Scientist: The target is a T9SS type A sorting domain-containing protein from Ignavibacteriota: MIDILNQAYLLLQNYLNPFNPSTIINYQIKEKGFVTLKVYDMLGKEVATLVNNTQESGRYSVELNANELPSGVYIYSLTVNDFVQNTKMTLLK

The starting nanobody is: QVQLVESGGGSVQAGGSLRLSCAASGSTFRIYATGWYRQAPGKQRELVAAINSGGGTYYADFVKGRFTISRDNAKNTVYLQMNSLKPEDTAVYYCKAAATRLDDLGKVYYYWGQGTQVTVSS

Co-folded model of the target and the binder:
Amino acid sequence: MIDILNQAYLLLQNYLNPFNPSTIINYQIKEKGFVTLKVYDMLGKEVATLVNNTQESGRYSVELNANELPSGVYIYSLTVNDFVQNTKMTLLK
Amino acid sequence: QVQLVESGGGSVQAGGSLRLSCAASGSTFRIYATGWYRQAPGKQRELVAAINSGGGTYYADFVKGRFTISRDNAKNTVYLQMNSLKPEDTAVYYCKAAATRLDDLGKVYYYWGQGTQVTVSS
């Protein structure tokens, strides 16, 4: 019971949404693992990889610069080992 | 829906090998990651190994190079090759997959298989 109040994997909604052309994505790693943070368009095409390495537990921030992407809705996907969380964001240029 | 079926469990002597399979069936889903867990009697279920859609892998410390996780995309199957098995590896092994529907990439669902028994005798 006490452990359910401790650290969790977390992918936060980007703070400025809609954003243009850059935003900060914050996430939290509960346990060490191989981490990917990828961005997909609404057709499922991968348009960016922001993180692709092993990370220790902790809190992280990464910038997405979307200068080369068209306005639209995107998915950013955090994977840590077998944990996955997806969140939508809107780019409005 | 994704359905997961484990196979390849059984009984072996210490030092032996087994290859577990986790076959995924279903359409209209994208699988992002698959993990193998194990649960011994009276213990909590623990992550053994994981593989993501890009091929990145994770192994728990107790694996110590004895197990290898791999994926066959053509068969929609994830394997756990278990070598140098020890009696403490005795457990029910479960696979778990994280997936989205192709028409709703924002919602991740988790699926579990029914489990396969691995017994390692000394």

How does it sit?

Colleague: Mostly against the target's strands. Numbering each chain sequentially, CDR1 reaches target Tyr40 and Gly44, CDR2 meets target Asn81, and CDR3 covers target Ile75 and Phe83 through Asn86, with binder Lys96 forming a salt bridge to target Asp82. All structures and binding changes here are computed, not measured.

Scientist: I'm tempted to drop Ser53→Val/Gly106→Leu. Ser53 in CDR2 has no steady contact, and Gly106 in CDR3 only grazes target Ile75 and Asn86. Would I miss a better binder?

Colleague: Yes, keep it; predicted binding improves, and this becomes the parent sequence. Val53 rests on target Lys38, and Leu106 on target Ile75, Thr87 and Lys88. Both probably add nonpolar packing, since even lysine offers a hydrocarbon stem.

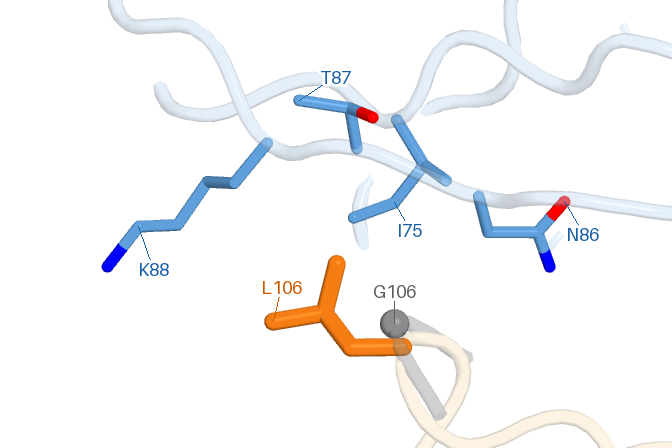
Gly106→Leu beside target Ile75, Asn86, Thr87 and Lys88, with the old residue gray, the new orange and the target blue. Each close-up shows one of several predicted models, with close polar atoms joined by dashes; the text counts only contacts that most of the models share.

Scientist: Is Gly35→Lys/Leu106→Tyr likely to strengthen binding? Gly35 in CDR1 brushes target Asp82, and Leu106 holds that Ile75 patch.

Colleague: No, predicted binding falls sharply, with no reliable pose. Either larger side chain could crowd the interface.

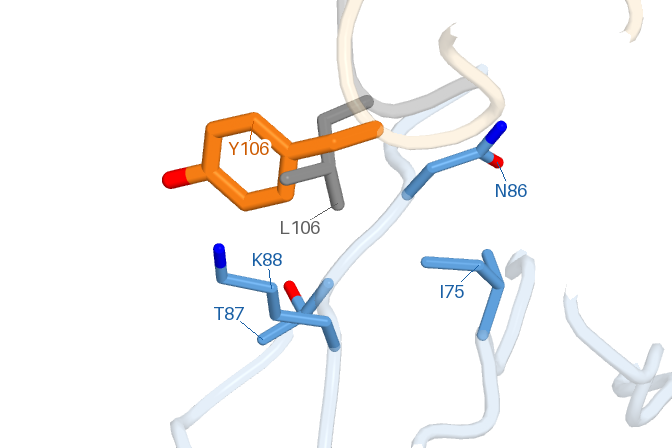
Leu106→Tyr near target Ile75, Asn86, Thr87 and Lys88.

Scientist: Can Tyr32→Leu/Val108→Ile be regarded as beneficial? Tyr32 in CDR1 lies against target Tyr40 and Val84, and Val108 in CDR3 against target Val84 and Asn86.

Colleague: No, it is predicted to be detrimental. Both keep only target Val84, although Leu106 gains target Asn86. Losing the aromatic contact with target Tyr40 may contribute.

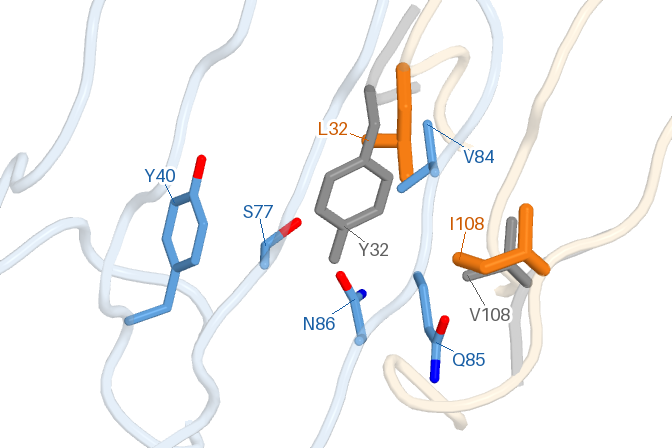
Tyr32→Leu/Val108→Ile with target Tyr40, Ser77, Val84, Gln85 and Asn86.

Scientist: Would skipping Tyr32→Leu/Gly35→Arg cost me a better binder? It replaces the same ring and the glycine near target Asp82.

Colleague: No, expected binding declines steeply, and no convincing pose emerges. Both variants with a long, positive residue at 35 fare badly, suggesting too little room, though neither isolates it.

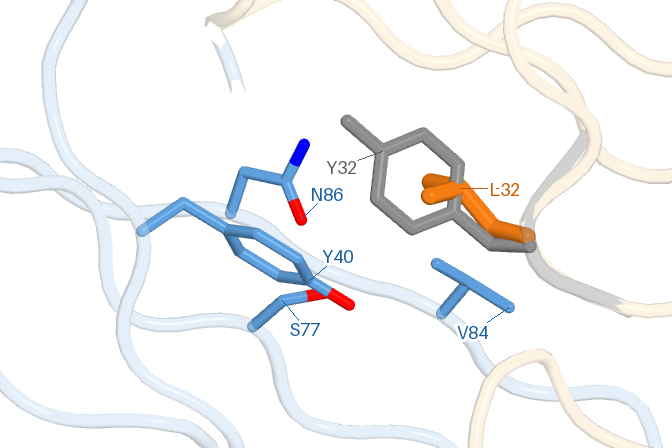
Tyr32→Leu near target Tyr40, Ser77, Val84 and Asn86.

Scientist: Should Lys96→Arg/Val108→Leu strengthen binding? These CDR3 residues hold target Asp82, and target Val84 and Asn86, respectively.

Colleague: No, it is predicted to weaken it. Arg96 keeps the salt bridge and adds a hydrogen bond to that aspartate's backbone, but Leu108 loses target Asn86, as isoleucine does. The smaller valine may fit better, though arginine could share the cost.

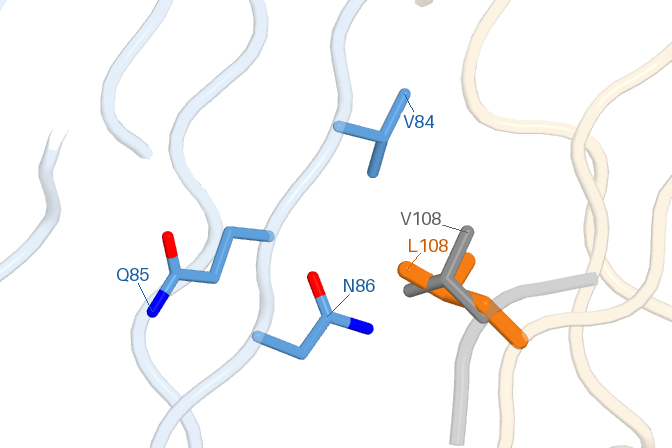
Val108→Leu beside target Val84, Gln85 and Asn86.

Scientist: Does Gly56→Asp benefit engagement? This CDR2 glycine hardly reaches target Phe34.

Colleague: No, it is strongly detrimental in the prediction, leaving no dependable pose. A carboxylate may sit poorly by that ring, or the loop may need glycine's flexibility.

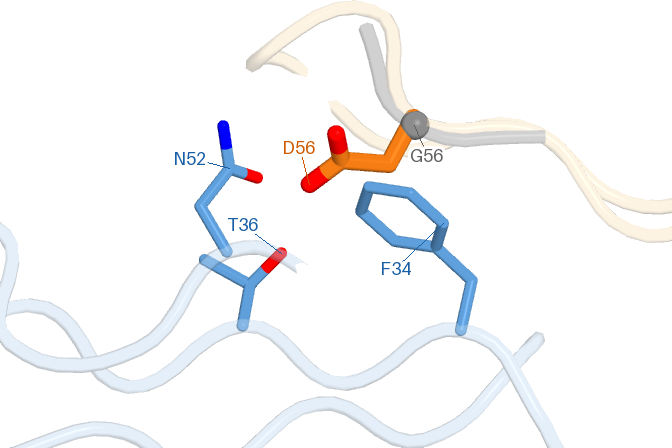
Gly56→Asp laid onto the parent's pose, near target Phe34, Thr36 and Asn52.

Scientist: I'm tempted to drop Arg30→Gln/Ala33→Tyr, in CDR1. Arg30 touches target Gly44 and hydrogen-bonds to its backbone, while Ala33 meets target Asp82. Would I miss anything?

Colleague: Yes, it is predicted to bind better and becomes the parent sequence. Gln30 lies on target Tyr40, and Tyr33 spans target Asn81 and Asp82. Binder Tyr37 loses target Asp82, but Val53 gains target Thr36, and Gly54 forms a backbone hydrogen bond to target Asn52. The pair seems to reseat the binder, drawing CDR2 in.

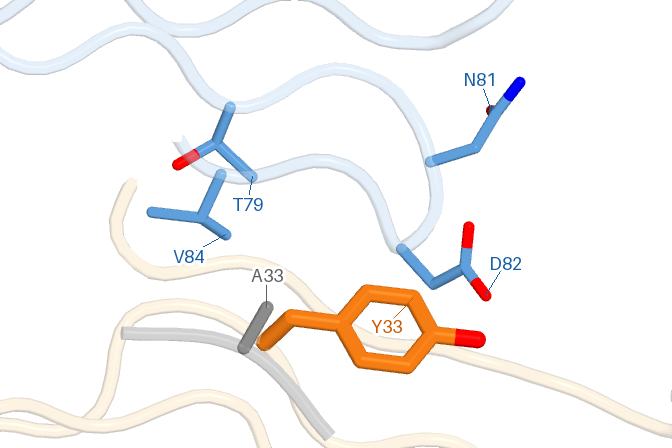
Ala33→Tyr with target Thr79, Asn81, Asp82 and Val84.

Scientist: Is Gly54→His likely to strengthen binding, given that glycine's backbone bond to target Asn52?

Colleague: No, predicted binding is far weaker. Histidine contacts target Lys38 and hydrogen-bonds to target Asn52, but Val53 loses target Thr36. A side chain here may distort the turn.

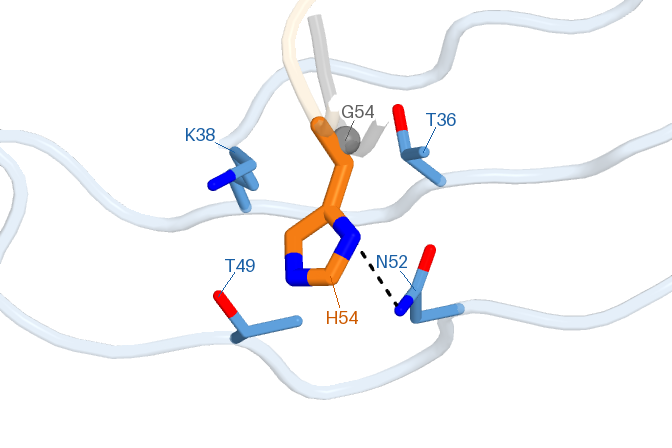
Gly54→His among target Thr36, Lys38, Thr49 and Asn52.

Scientist: Can Leu106→Met be considered beneficial? Leucine now touches target Ile75, Asn86, Thr87 and Lys88.

Colleague: No, it is inconsequential in the prediction, so leucine stays. Methionine covers the same residues, presumably because it is similarly sized and nonpolar.

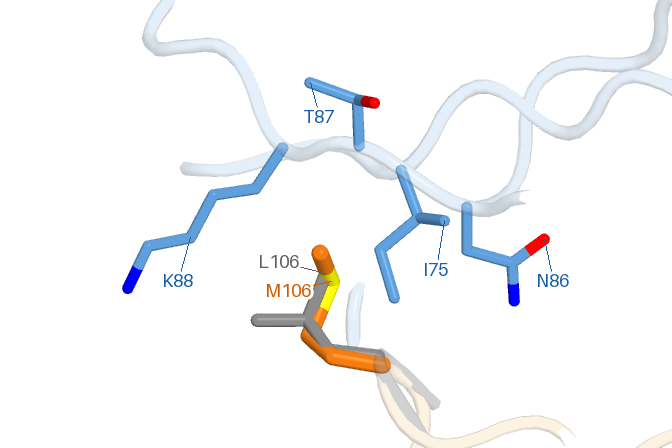
Leu106→Met against target Ile75, Asn86, Thr87 and Lys88.

Scientist: Would I lose out by dropping Asn52→Val/Leu106→Asp? The binder's own Asn52, in CDR2, hydrogen-bonds to target Thr36, and Leu106 covers the same patch.

Colleague: No, modelled binding drops heavily, without a credible pose. Valine's side chain cannot hydrogen-bond, and aspartate would put charge against target Ile75; either could be responsible.

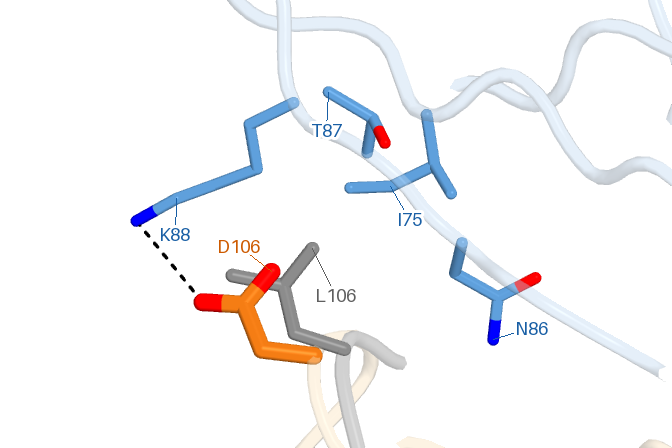
Leu106→Asp near target Ile75, Asn86, Thr87 and Lys88.

Scientist: Might Gln30→Arg/Val53→Ser strengthen binding? It restores starting residues where Gln30 meets target Tyr40 and Val53 meets target Thr36 and Lys38.

Colleague: No, predicted binding weakens. Arg30 keeps target Tyr40 and regains its bond to target Gly44, while Ser53 only skims the strand. Lost valine packing is the likelier cause.

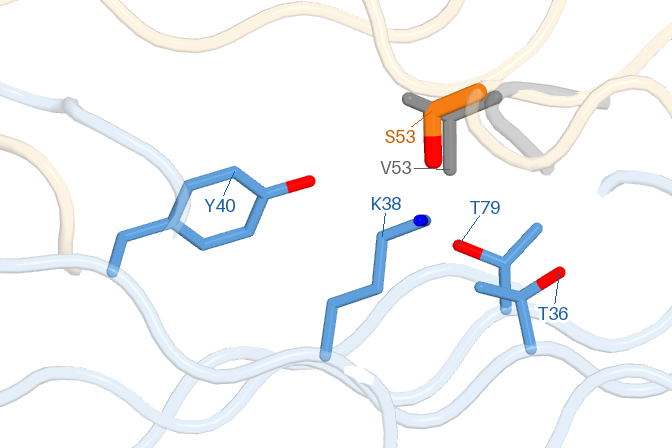
Val53→Ser beside target Thr36, Lys38, Tyr40 and Thr79.

Scientist: Is Gly54→Ala/Leu105→Asp beneficial? Gly54 bonds to target Asn52; Leu105 in CDR3 nestles against target Met42 and Ile75, with a backbone hydrogen bond to target Asn86.

Colleague: No, it is predicted to be very detrimental, and the pose becomes uncertain. Burying a charge between nonpolar residues is probably costly, and alanine may strain the turn.

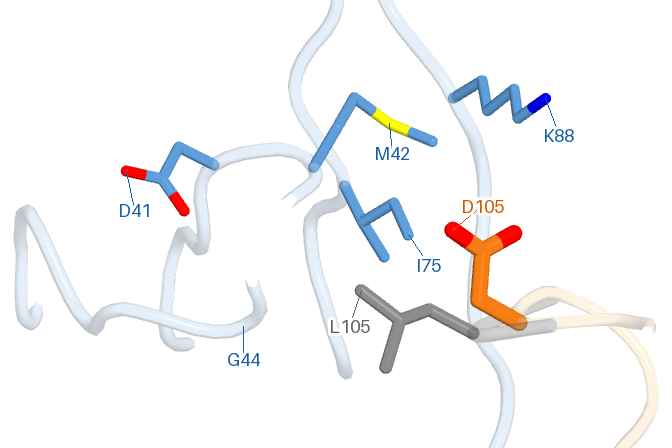
Leu105→Asp near target Asp41, Met42, Gly44, Ile75 and Lys88.

Scientist: I'm inclined to drop Tyr58→Thr. This CDR2 tyrosine starts out on target Asn81 but now has no steady contact. Would I miss a better binder?

Colleague: Yes, predicted binding improves, making this the parent sequence. Threonine has no steady contact either, while binder Asn52 gains target Thr79 and Tyr32 loses target Ser77. The contacts don't clearly explain the gain.

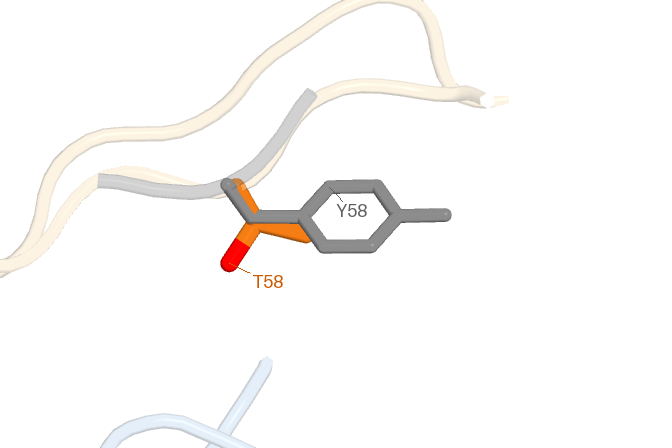
Tyr58→Thr, with no target residue close enough to draw.

Scientist: Is Leu105→Pro/Tyr110→Asp likely to strengthen binding? Leu105 holds target Met42, Ile75 and Asn86, and Tyr110 in CDR3 hydrogen-bonds to the backbone of target Asp82 and Val84.

Colleague: No, it is expected to weaken it greatly, with no trustworthy pose. Proline restricts the backbone and lacks an amide hydrogen, while aspartate could repel target Asp82.

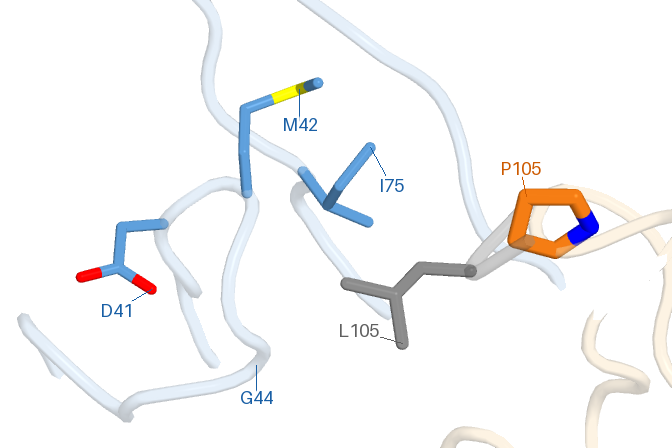
Leu105→Pro laid onto the parent's pose, near target Asp41, Met42, Gly44 and Ile75.

Scientist: Can Tyr32→Ser/Gly54→Leu help engagement? Tyr32 now hydrogen-bonds to target Asn86 besides touching target Tyr40 and Val84, and Gly54 still bonds to target Asn52.

Colleague: No, the prediction is much worse and gives no settled pose. Serine gives up the ring's surface, and leucine probably crowds the turn.

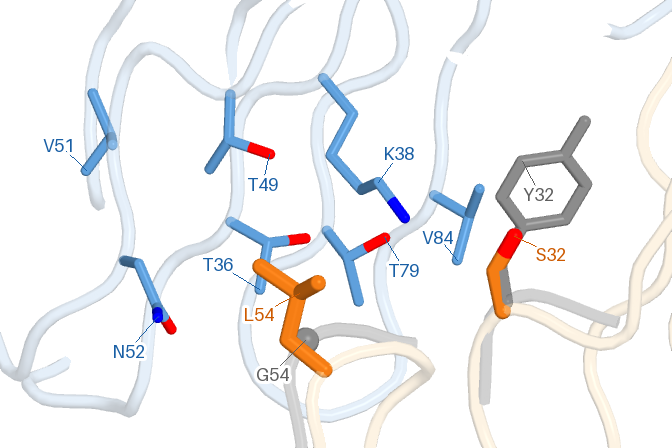
Tyr32→Ser/Gly54→Leu with target Thr36, Lys38, Thr49, Val51, Asn52, Thr79 and Val84.

Scientist: Would leaving out Gln30→Trp mean missing a better binder? Glutamine rests on target Tyr40.

Colleague: No, predicted binding declines sharply. Tryptophan touches target Gly44 instead, perhaps because it is too bulky to settle against the tyrosine.

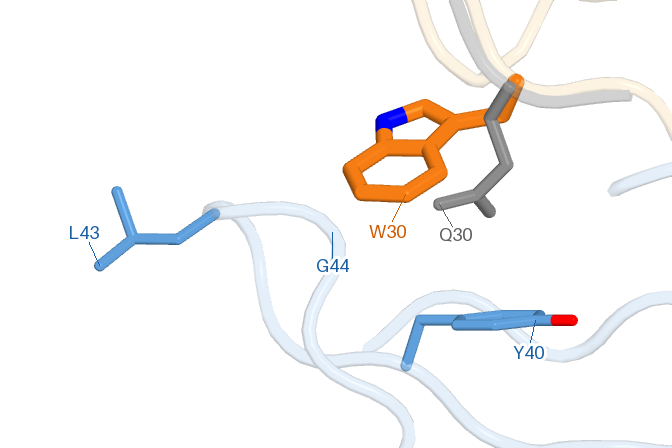
Gln30→Trp near target Tyr40, Leu43 and Gly44.

Scientist: Should Val53→Trp strengthen binding? Valine sits on target Thr36 and Lys38.

Colleague: No, modelled binding weakens. Tryptophan keeps both, reaches target Tyr40 and Ser77, and hydrogen-bonds to target Thr79, but Gln30 loses target Tyr40. The ring may gain its contacts by displacing neighbours.

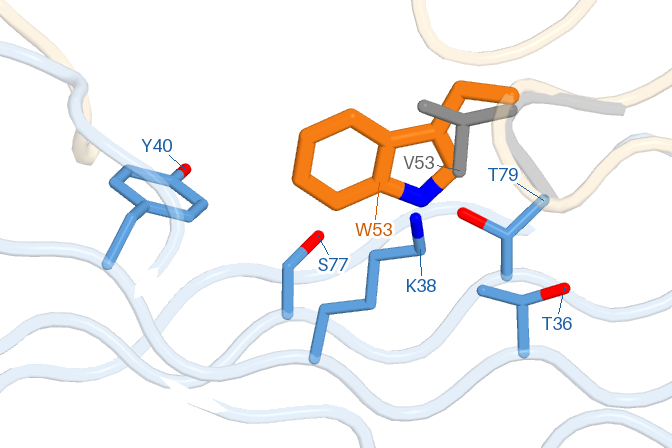
Val53→Trp among target Thr36, Lys38, Tyr40, Ser77 and Thr79.

Scientist: Can Tyr32→Phe/Gly56→Ile be regarded as beneficial? Tyr32 engages target Tyr40, Val84 and Asn86, while Gly56 grazes target Phe34.

Colleague: No, it is predicted to be highly detrimental. Phe32 keeps the packing and adds target Ser77, but lacks the hydroxyl to bond with target Asn86. Ile56 meets target Phe34 and Asn52, while the binder's Asn52 loses its hydrogen bonds to target Phe34 and Thr36. Given the aspartate result, any side chain at 56 may disturb CDR2.

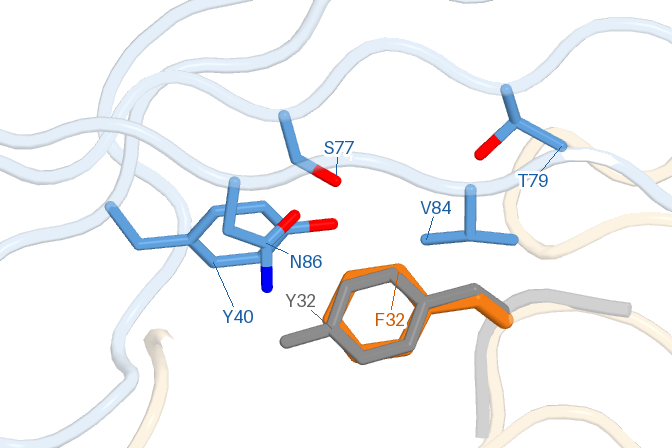
Tyr32→Phe with target Tyr40, Ser77, Thr79, Val84 and Asn86.

Scientist: I'm tempted to drop Tyr33→Val, which replaces the ring on target Asn81 and Asp82. Would I miss a better binder?

Colleague: No, expected binding falls steeply. Valine touches target Thr79 and Val84 instead, and CDR2 loses its hold on target Thr36 and Asn52. The tyrosine apparently helps position the neighbouring loop.

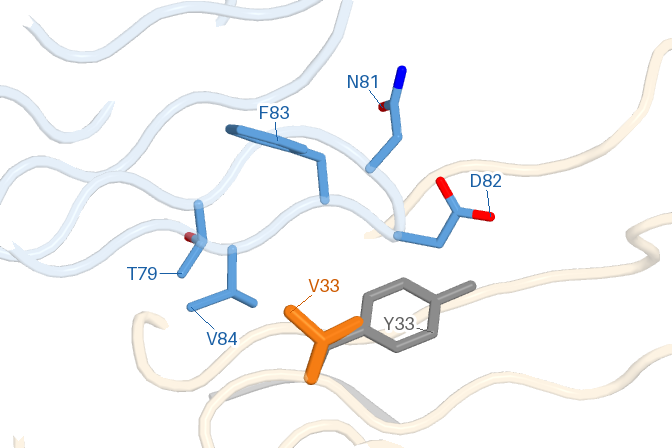
Tyr33→Val beside target Thr79, Asn81, Asp82, Phe83 and Val84.

Scientist: Which design comes out best?

Colleague: The one carrying Arg30→Gln/Ala33→Tyr/Ser53→Val/Tyr58→Thr/Gly106→Leu, with a confidently modelled interface and far better predicted binding than the start: QVQLVESGGGSVQAGGSLRLSCAASGSTFQIYYTGWYRQAPGKQRELVAAINVGGGTTYADFVKGRFTISRDNAKNTVYLQMNSLKPEDTAVYYCKAAATRLDDLLKVYYYWGQGTQVTVSS

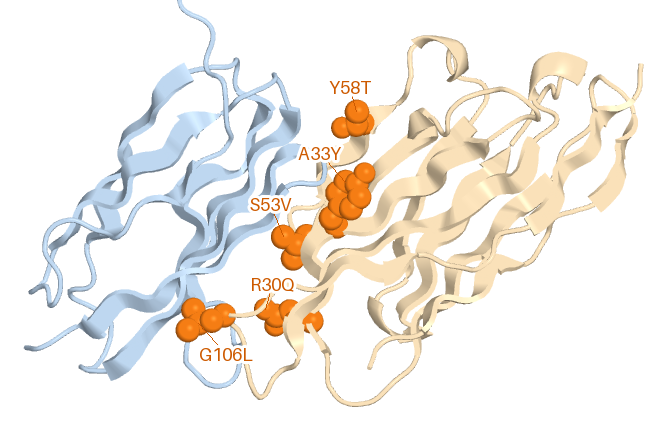
The final complex, with the target pale blue, the binder pale orange and side chains that differ from the start as orange spheres.

Scientist: So what does this target want from a binder?

Colleague: The predictions favor moderately sized nonpolar side chains on its strands: Val53 on target Thr36 and Lys38, Leu105 on target Met42 and Ile75, leucine or methionine at 106 on target Ile75, Thr87 and Lys88, and Ala98 and Val108 on target Val84. They favor tyrosines at 32 and 33, glutamine at 30 against target Tyr40, and threonine over tyrosine at 58. The polar anchors are binder Asn52 to target Phe34 and Thr36, Lys96 to target Asp82, and Tyr110 to the target's backbone.

They argue against tryptophan at 30 or 53 and against replacing the glycines at 54 and 56. Long, positive residues at 35, aspartate at 105, 106 or 110, proline at 105 and tyrosine at 106 also look unfavorable, though those appear only in paired edits.